A phenylalanine on one strand of the target, a CRISPR-associated protein from Clostridia, offered its ring to several side chains of an 80-residue minibinder. The structures here were modeled, not measured, so every effect on binding is a prediction.

Target sequence: MRQAFLLFSHQLTKSQQDELENKFKVDKIIYLPSDLQSIWSNVPPELPSIKDYLEEIFCWLKEHSKPNDIVLVQGEFGAVFLTANFCIKEGLVPIYSTTRRDVAETILDDETIQTKRNFIHVRFREFEKWD

Starting binder: NEGELEGESSFQRFFRVSQLAQQKLEAVAEKGNEKLYYELSFALQKMPSFDASVYFAEEISQAKSEAELEEILKDAKENQ

The predicted pose of the binder on its target:
Amino acid sequence: MRQAFLLFSHQLTKSQQDELENKFKVDKIIYLPSDLQSIWSNVPPELPSIKDYLEEIFCWLKEHSKPNDIVLVQGEFGAVFLTANFCIKEGLVPIYSTTRRDVAETILDDETIQTKRNFIHVRFREFEKWD
Amino acid sequence: NEGELEGESSFQRFFRVSQLAQQKLEAVAEKGNEKLYYELSFALQKMPSFDASVYFAEEISQAKSEAELEEILKDAKENQ
């Protein structure tokens, strides 16, 4: 039985859920509890260090995970780095979503150009360790 | 076209662009616009993928005015 924990600020799309189940052989998908989700999604930018701020999430992961479980890690850049390192140390498999950018342009009534961009999921990729 | 340096891995670009965006946002806060600083910081945290976060972080790093940053914020919110 392989679990996937979502440190992620969105709901999975059908395509993402299918990939976890079929390619990564995930049997159970677990979102953060709401209080931990709030911590993950709102990392204060003025903090000089975030280890203590994230500690409750790391404790929760340690309590509920097993070796080889998947962790989808997407959020604040420093939090992602720290969390990916934590996962590797604990024998968890940190992954992230890759996307393709689609760009559309619209000409507005005042002749200005409005650009809209969409990000389409391509694949989950594992965080790689240098050695 | 995506601002990627030749030979740079996705991980290297992630670090480079996030640091540049953070410097831009801190400069905005030092000039007194703390609202824009917090709104962009939180918007980046809520992107649907790394690629989206890196894209908007790069746009932030290249912005030449607070007006451009406000347009970036509007676009980022539309992509959450």

That ring was the target's Phe119. The binder's third helix lay against it, while its first helix covered target Phe77 and Phe81 and its second rested on target Pro45.

## Variant 1: S18N, S49Y

Binder Ser18, in the first helix, touched target Phe77. Ser49, in the loop before the third helix, packed against target Ser97 and Thr99 and hydrogen-bonded to the latter. Versus the starting design, S18N with S49Y was predicted to bind better, and both changes were kept. Asn18 still met Phe77, while Tyr49 gave up the Thr99 bond but reached target Phe119 and His121. The ring probably covered surface that serine could not.

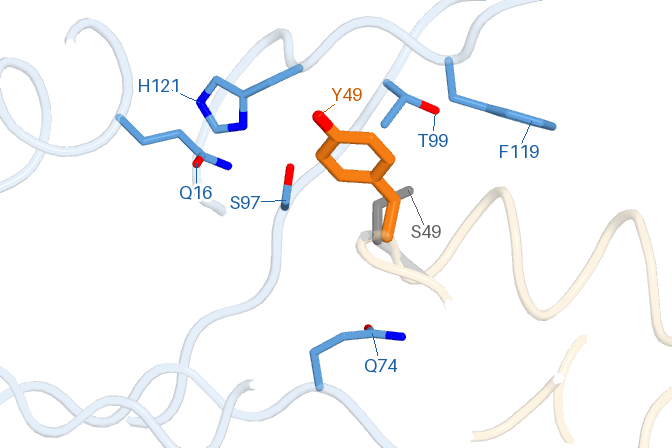
S49Y near target Thr99, Phe119 and His121, with the old side chain gray, the new one orange and target residues blue. Throughout, dashed lines are the polar contacts of just the one model drawn; only those that persist from model to model count as bonds in the text.

## Variant 2: N18F, K46H, N79I

Binder Asn18 touched target Phe77, Lys46 hydrogen-bonded to target His10 and Ser41, and Asn79 packed on target Phe119. With N18F, K46H and N79I, the modeled binder took hold about as readily as before, and the changes were dropped. All those contacts survived, suggesting tolerant positions.

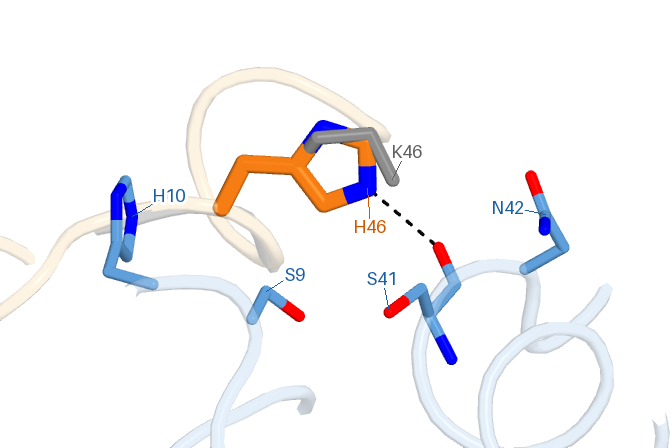
K46H beside target His10, Ser41 and Asn42.

## Variant 3: P48G, N79H

P48G replaced a binder loop proline resting on target His10, and N79H replaced the fourth-helix asparagine on target Phe119. The predicted grip loosened greatly, and no reliable bound arrangement emerged. Glycine may have freed a loop that proline held in shape, though the histidine could also have contributed.

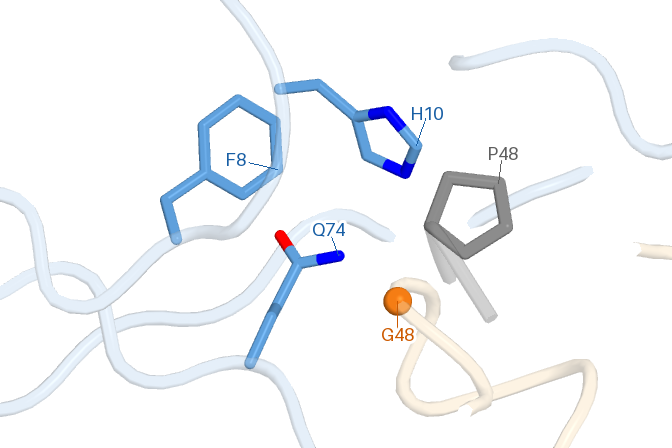
P48G near target Phe8, His10 and Gln74.

## Variant 4: Y37D, Y55A

Binder Tyr37 lay on target Pro45, and Tyr55 on target Phe119. Versus the best design so far, Y37D with Y55A was predicted to bind worse. Asp37 made no lasting contact, while Ala55 still touched Phe119, which binder Asn79 left. Removing two rings probably reduced the buried surface.

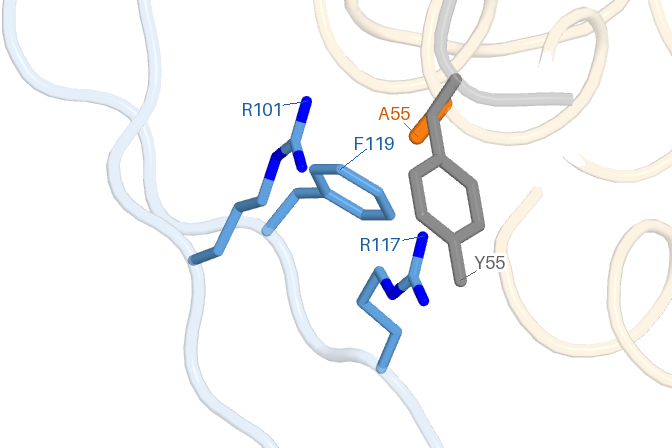
Y55A facing target Arg101, Arg117 and Phe119.

## Variant 5: M47S, Y49S

In the binder's loop, Met47 bonded through its backbone to target Gln74, and Tyr49 spanned target Ser97, Thr99, Phe119 and His121. Given M47S and Y49S, the binder was expected to engage far less readily. Ser47 only grazed the target, and Ser49 kept just Thr99. The backbone bonds to Gln74 rearranged, suggesting that two small side chains seated the loop poorly.

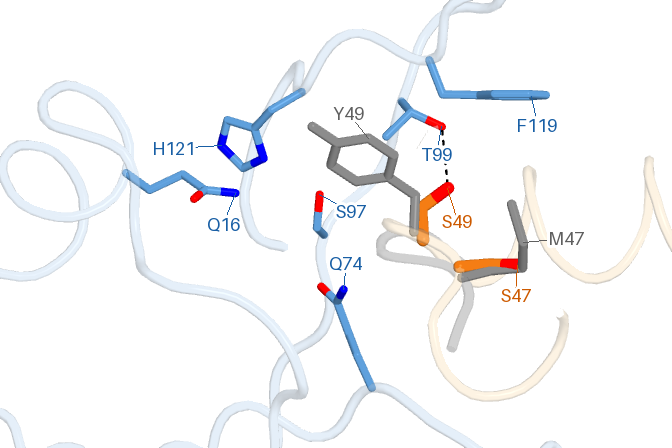
Y49S and M47S near target Gln74, Thr99 and Phe119.

## Variant 6: F50M, Y55E, F56Y

F50M, Y55E and F56Y altered the binder's third helix, where Phe50 packed on target Tyr96, Tyr55 on target Phe119, and Phe56 brushed that same ring. The computed grip tightened, and all three were carried forward. Met50 added target Phe127, Glu55 formed salt bridges with target Arg101 and Arg117, and Tyr56 lay against Arg117. Binder Glu59 and Asp75 also paired with Arg117. Charge matching and better packing were both plausible causes.

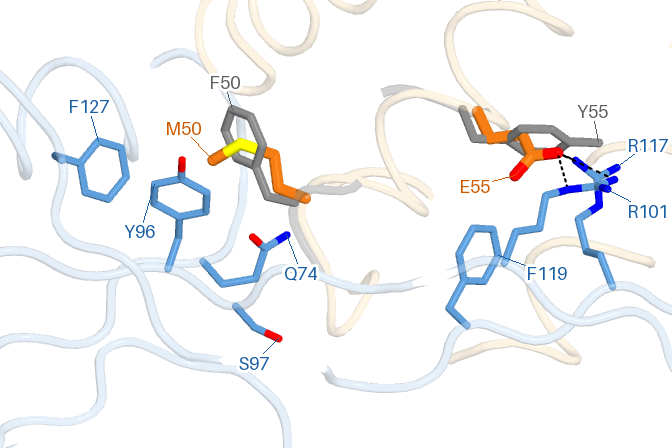
Y55E and F50M with target Tyr96, Arg101, Arg117 and Phe127.

## Variant 7: Y38D, K46R

In the binder's second helix, Tyr38 packed on target Pro45 and hydrogen-bonded to target Glu46, while Lys46 met target His10, Ser41 and Asn42. Against the best design so far, Y38D with K46R was predicted to bind worse. Arg46 retained those partners, but Asp38 scarcely reached Pro45. The likelier cost was trading a ring for a negative charge near the target's glutamate.

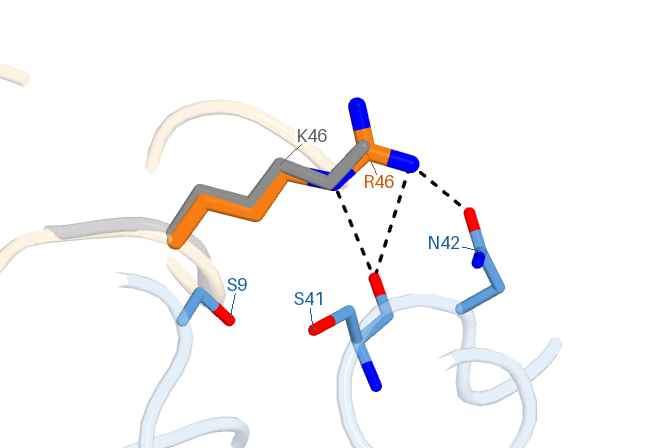
K46R beside target Ser9, Ser41 and Asn42.

## Variant 8: D51Q, A52V

Binder Asp51 hydrogen-bonded to both backbone and side chain of target Thr99, and Ala52 touched target Phe119. With D51Q and A52V, the modeled binder attached less readily. Both new residues packed on Phe119, but the Thr99 bonds vanished and binder Asn79 lost its contacts. Glutamine may have been too long for those bonds, or valine too bulky.

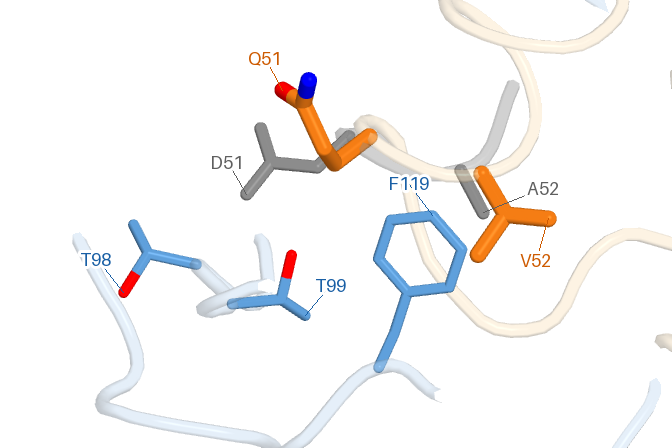
D51Q and A52V near target Thr99 and Phe119.

## Variant 9: Y49S, E55Y

Y49S removed the binder ring that reached target Phe119 and His121, and E55Y replaced the glutamate paired with target Arg101 and Arg117. The predicted hold weakened. Ser49 touched only target Ser97 and Thr99, while Tyr55 kept its packing and hydrogen-bonded to Arg117 without salt bridges. As in variant 5, shrinking position 49 was a likely contributor.

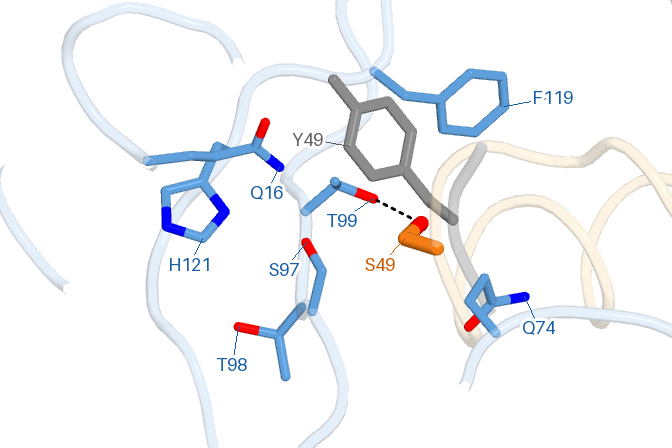
Y49S near target Ser97, Thr99, Phe119 and His121.

## Variant 10: M47L, S53Q

Binder Met47 bonded to target Gln74 through its backbone, and Ser53, in the third helix, had no stable partner. Versus the best design so far, M47L with S53Q was predicted to bind better, and both were retained. Leu47 preserved the backbone bond, while Gln53 hydrogen-bonded to Gln74 and the backbone of target Gly75. Its longer side chain apparently bridged a gap.

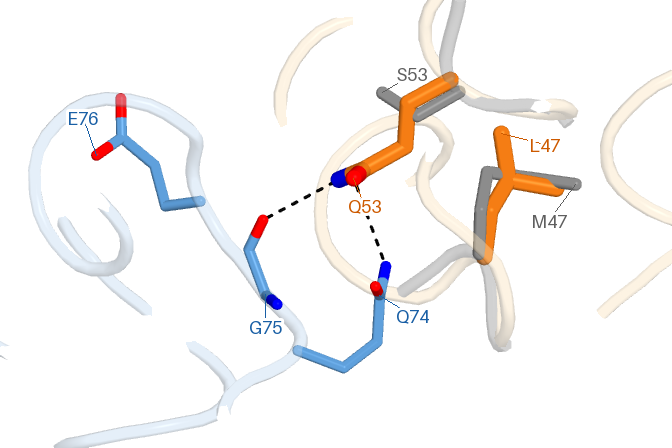
M47L and S53Q beside target Gln74, Gly75 and Glu76.

## Variant 11: F11M, S41H

Binder Phe11, in the first helix, packed on target Phe81 and Phe127, and binder Ser41 touched target Pro45. Carrying F11M and S41H, the binder was expected to engage about as before, so neither was adopted. Met11 exchanged Phe81 for target Tyr96. His41 bonded to the backbone of target Val43, but binder Tyr37 lost its bond to Pro45, perhaps canceling the gain.

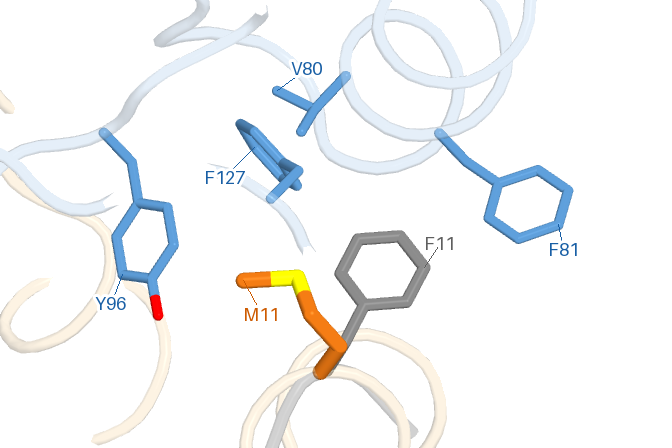
F11M among target Val80, Phe81, Tyr96 and Phe127.

## Variant 12: F11M, S41H, K46H

F11M and S41H returned alongside K46H, which replaced the binder lysine touching target His10, Ser41 and Asn42. The computed grip stayed about the same, and the changes were set aside. His46 kept the backbone bond to His10 and bonded to the backbone of target Ser41. Comparison with variant 11 suggested that lysine's charge mattered little here.

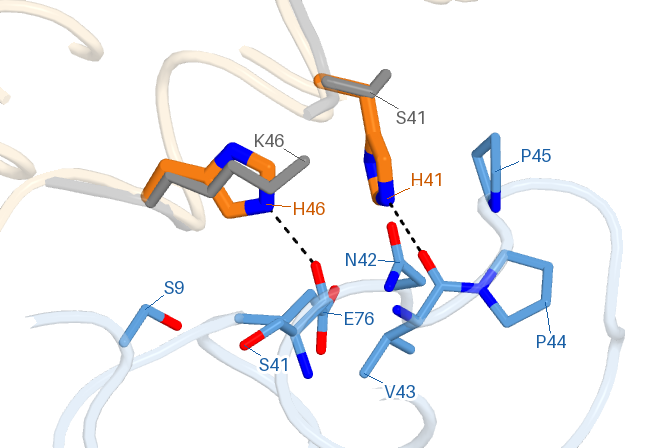
K46H and S41H near target Ser41, Asn42, Val43 and Pro45.

## Variant 13: F11M, S61L

Binder Phe11 lay on target Phe81 and Phe127, while Ser61, in the third helix, had no persistent target contact. Compared with the best design so far, F11M with S61L was predicted to bind better, and both were kept. Met11 again met target Tyr96 and Phe127, and binder Phe15 and Met50 gained target Val80. Leu61 made no lasting contact. Since F11M had brought no gain alongside S41H, the contacts did not fully explain this result.

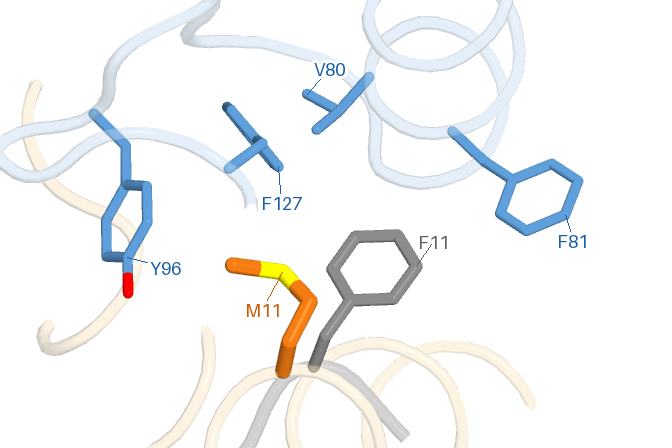
F11M with target Val80, Phe81, Tyr96 and Phe127.

## Variant 14: Q45D, M50R

Binder Gln45 packed on target Asn42, Val43 and Glu76 and bonded to the Val43 backbone. Binder Met50 sat among target Val80, Tyr96 and Phe127. With Q45D and M50R, the modeled binder bound less readily. Asp45 retained only Glu76, a like charge, and Arg50 hydrogen-bonded to Tyr96 but lost Val80 and Phe127. Both charges seemed ill suited to their surroundings.

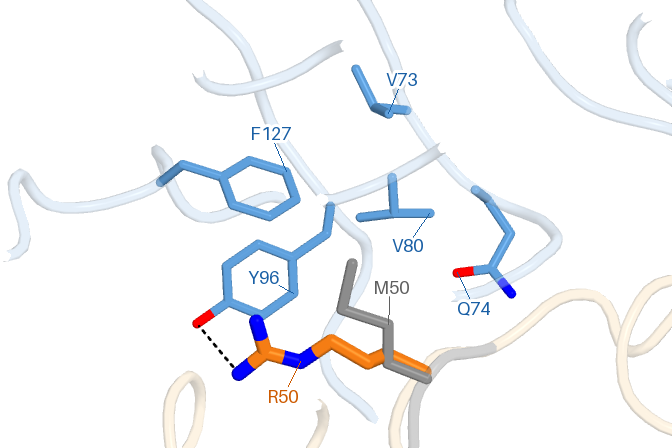
M50R near target Val80, Tyr96 and Phe127.

## Variant 15: M11Y, F14L

M11Y and F14L altered the binder's first helix, where Met11 touched target Tyr96 and Phe127, and Phe14 covered target Phe77 and Val80. The predicted grip became much looser. Tyr11 left Tyr96 and bonded to the backbone of target Glu128, Leu14 made no steady contact, and binder Phe15 and Met50 lost Val80. The hydrophobic cluster had probably opened.

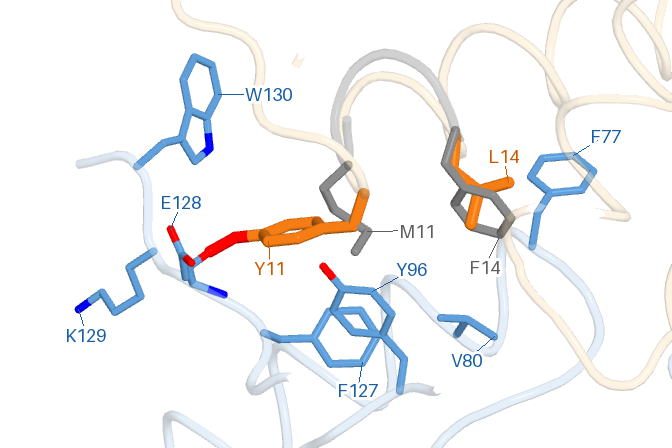
M11Y and F14L near target Phe77, Val80, Phe127 and Glu128.

## Variant 16: Y49N, A52I

Binder Tyr49 spanned target Ser97, Thr99, Phe119 and His121, and Ala52 touched Phe119. Versus the best design so far, Y49N with A52I was predicted to bind worse. Asn49 reached only Thr99, Ile52 stayed on Phe119, and binder Leu47 and Met50 lost their backbone bonds to target Gln74. The missing ring or the added bulk may have shifted the loop.

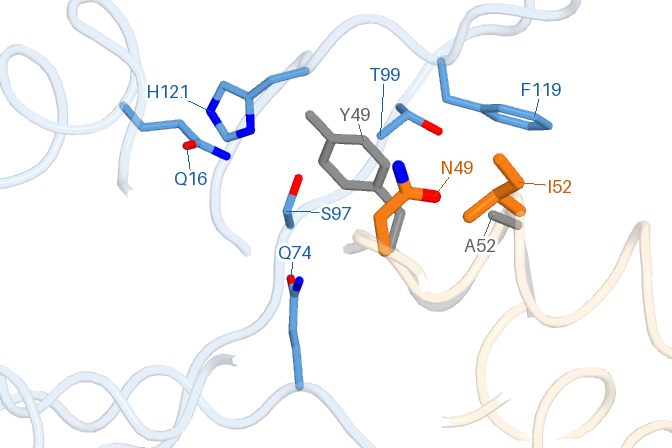
Y49N and A52I near target Gln74, Thr99 and Phe119.

## Variant 17: E55L, D75S

Binder Glu55 formed salt bridges with target Arg101 and Arg117, and binder Asp75 with Arg117. After E55L and D75S, the binder was expected to attach about as readily, and neither change was kept. Leu55 still packed on both arginines and target Phe119, while Ser75 hardly reached Arg117. These salt bridges therefore seemed dispensable, perhaps because leucine's packing compensated.

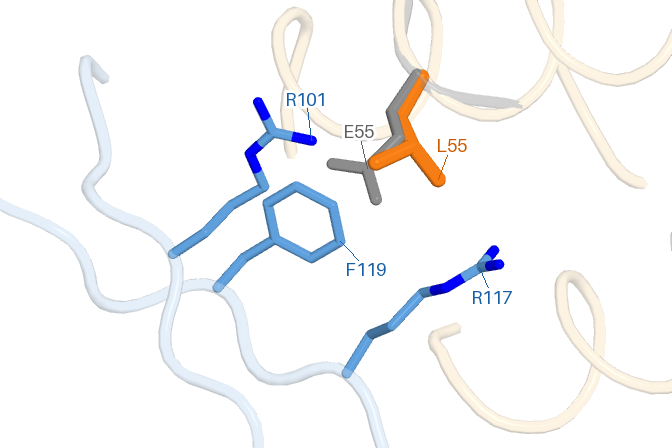
E55L against target Arg101, Arg117 and Phe119.

## What the target wanted

Variant 13 was the best design overall. It had a confidently modeled interface and was predicted to bind far better than the start, carrying F11M, S18N, M47L, S49Y, F50M, S53Q, Y55E, F56Y and S61L.

Final binder: NEGELEGESSMQRFFRVNQLAQQKLEAVAEKGNEKLYYELSFALQKLPYMDAQVEYAEEILQAKSEAELEEILKDAKENQ

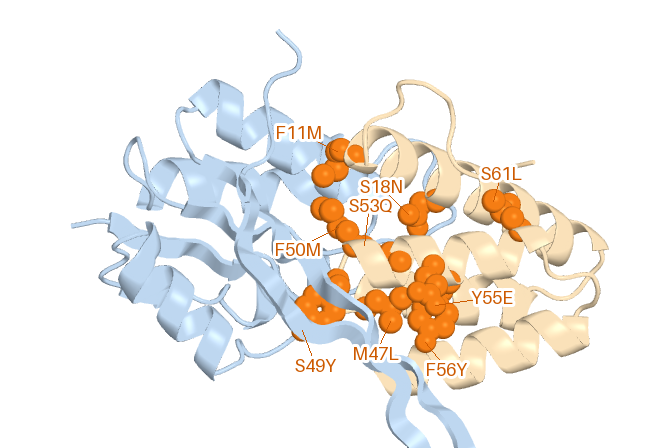
The final complex, with the target pale blue, the binder pale orange and changed side chains as orange spheres.

Every variant combined changes, so preferences at single positions remained inferences. The predictions favored hydrophobic cover for target Phe77, Val80, Tyr96 and Phe127, supplied by binder Met11, Phe14, Phe15 and Met50. They also favored a binder loop of Leu47, Pro48 and Tyr49, with its backbone bonded to target Gln74 and its ring reaching target Phe119 and His121.

Elsewhere on the binder, they favored Asp51 bonded to target Thr99, a small Ala52, glutamines at 45 and 53 reaching the target's backbone, and tyrosines at 37 and 38 over target Pro45. Position 55 accepted glutamate or leucine, and positions 18 and 46 appeared tolerant.

The models argued against small residues at binder positions 47 to 49, branched ones at 52, aspartate at 37, 38 or 45, arginine at 50, and tyrosine at 11 paired with leucine at 14.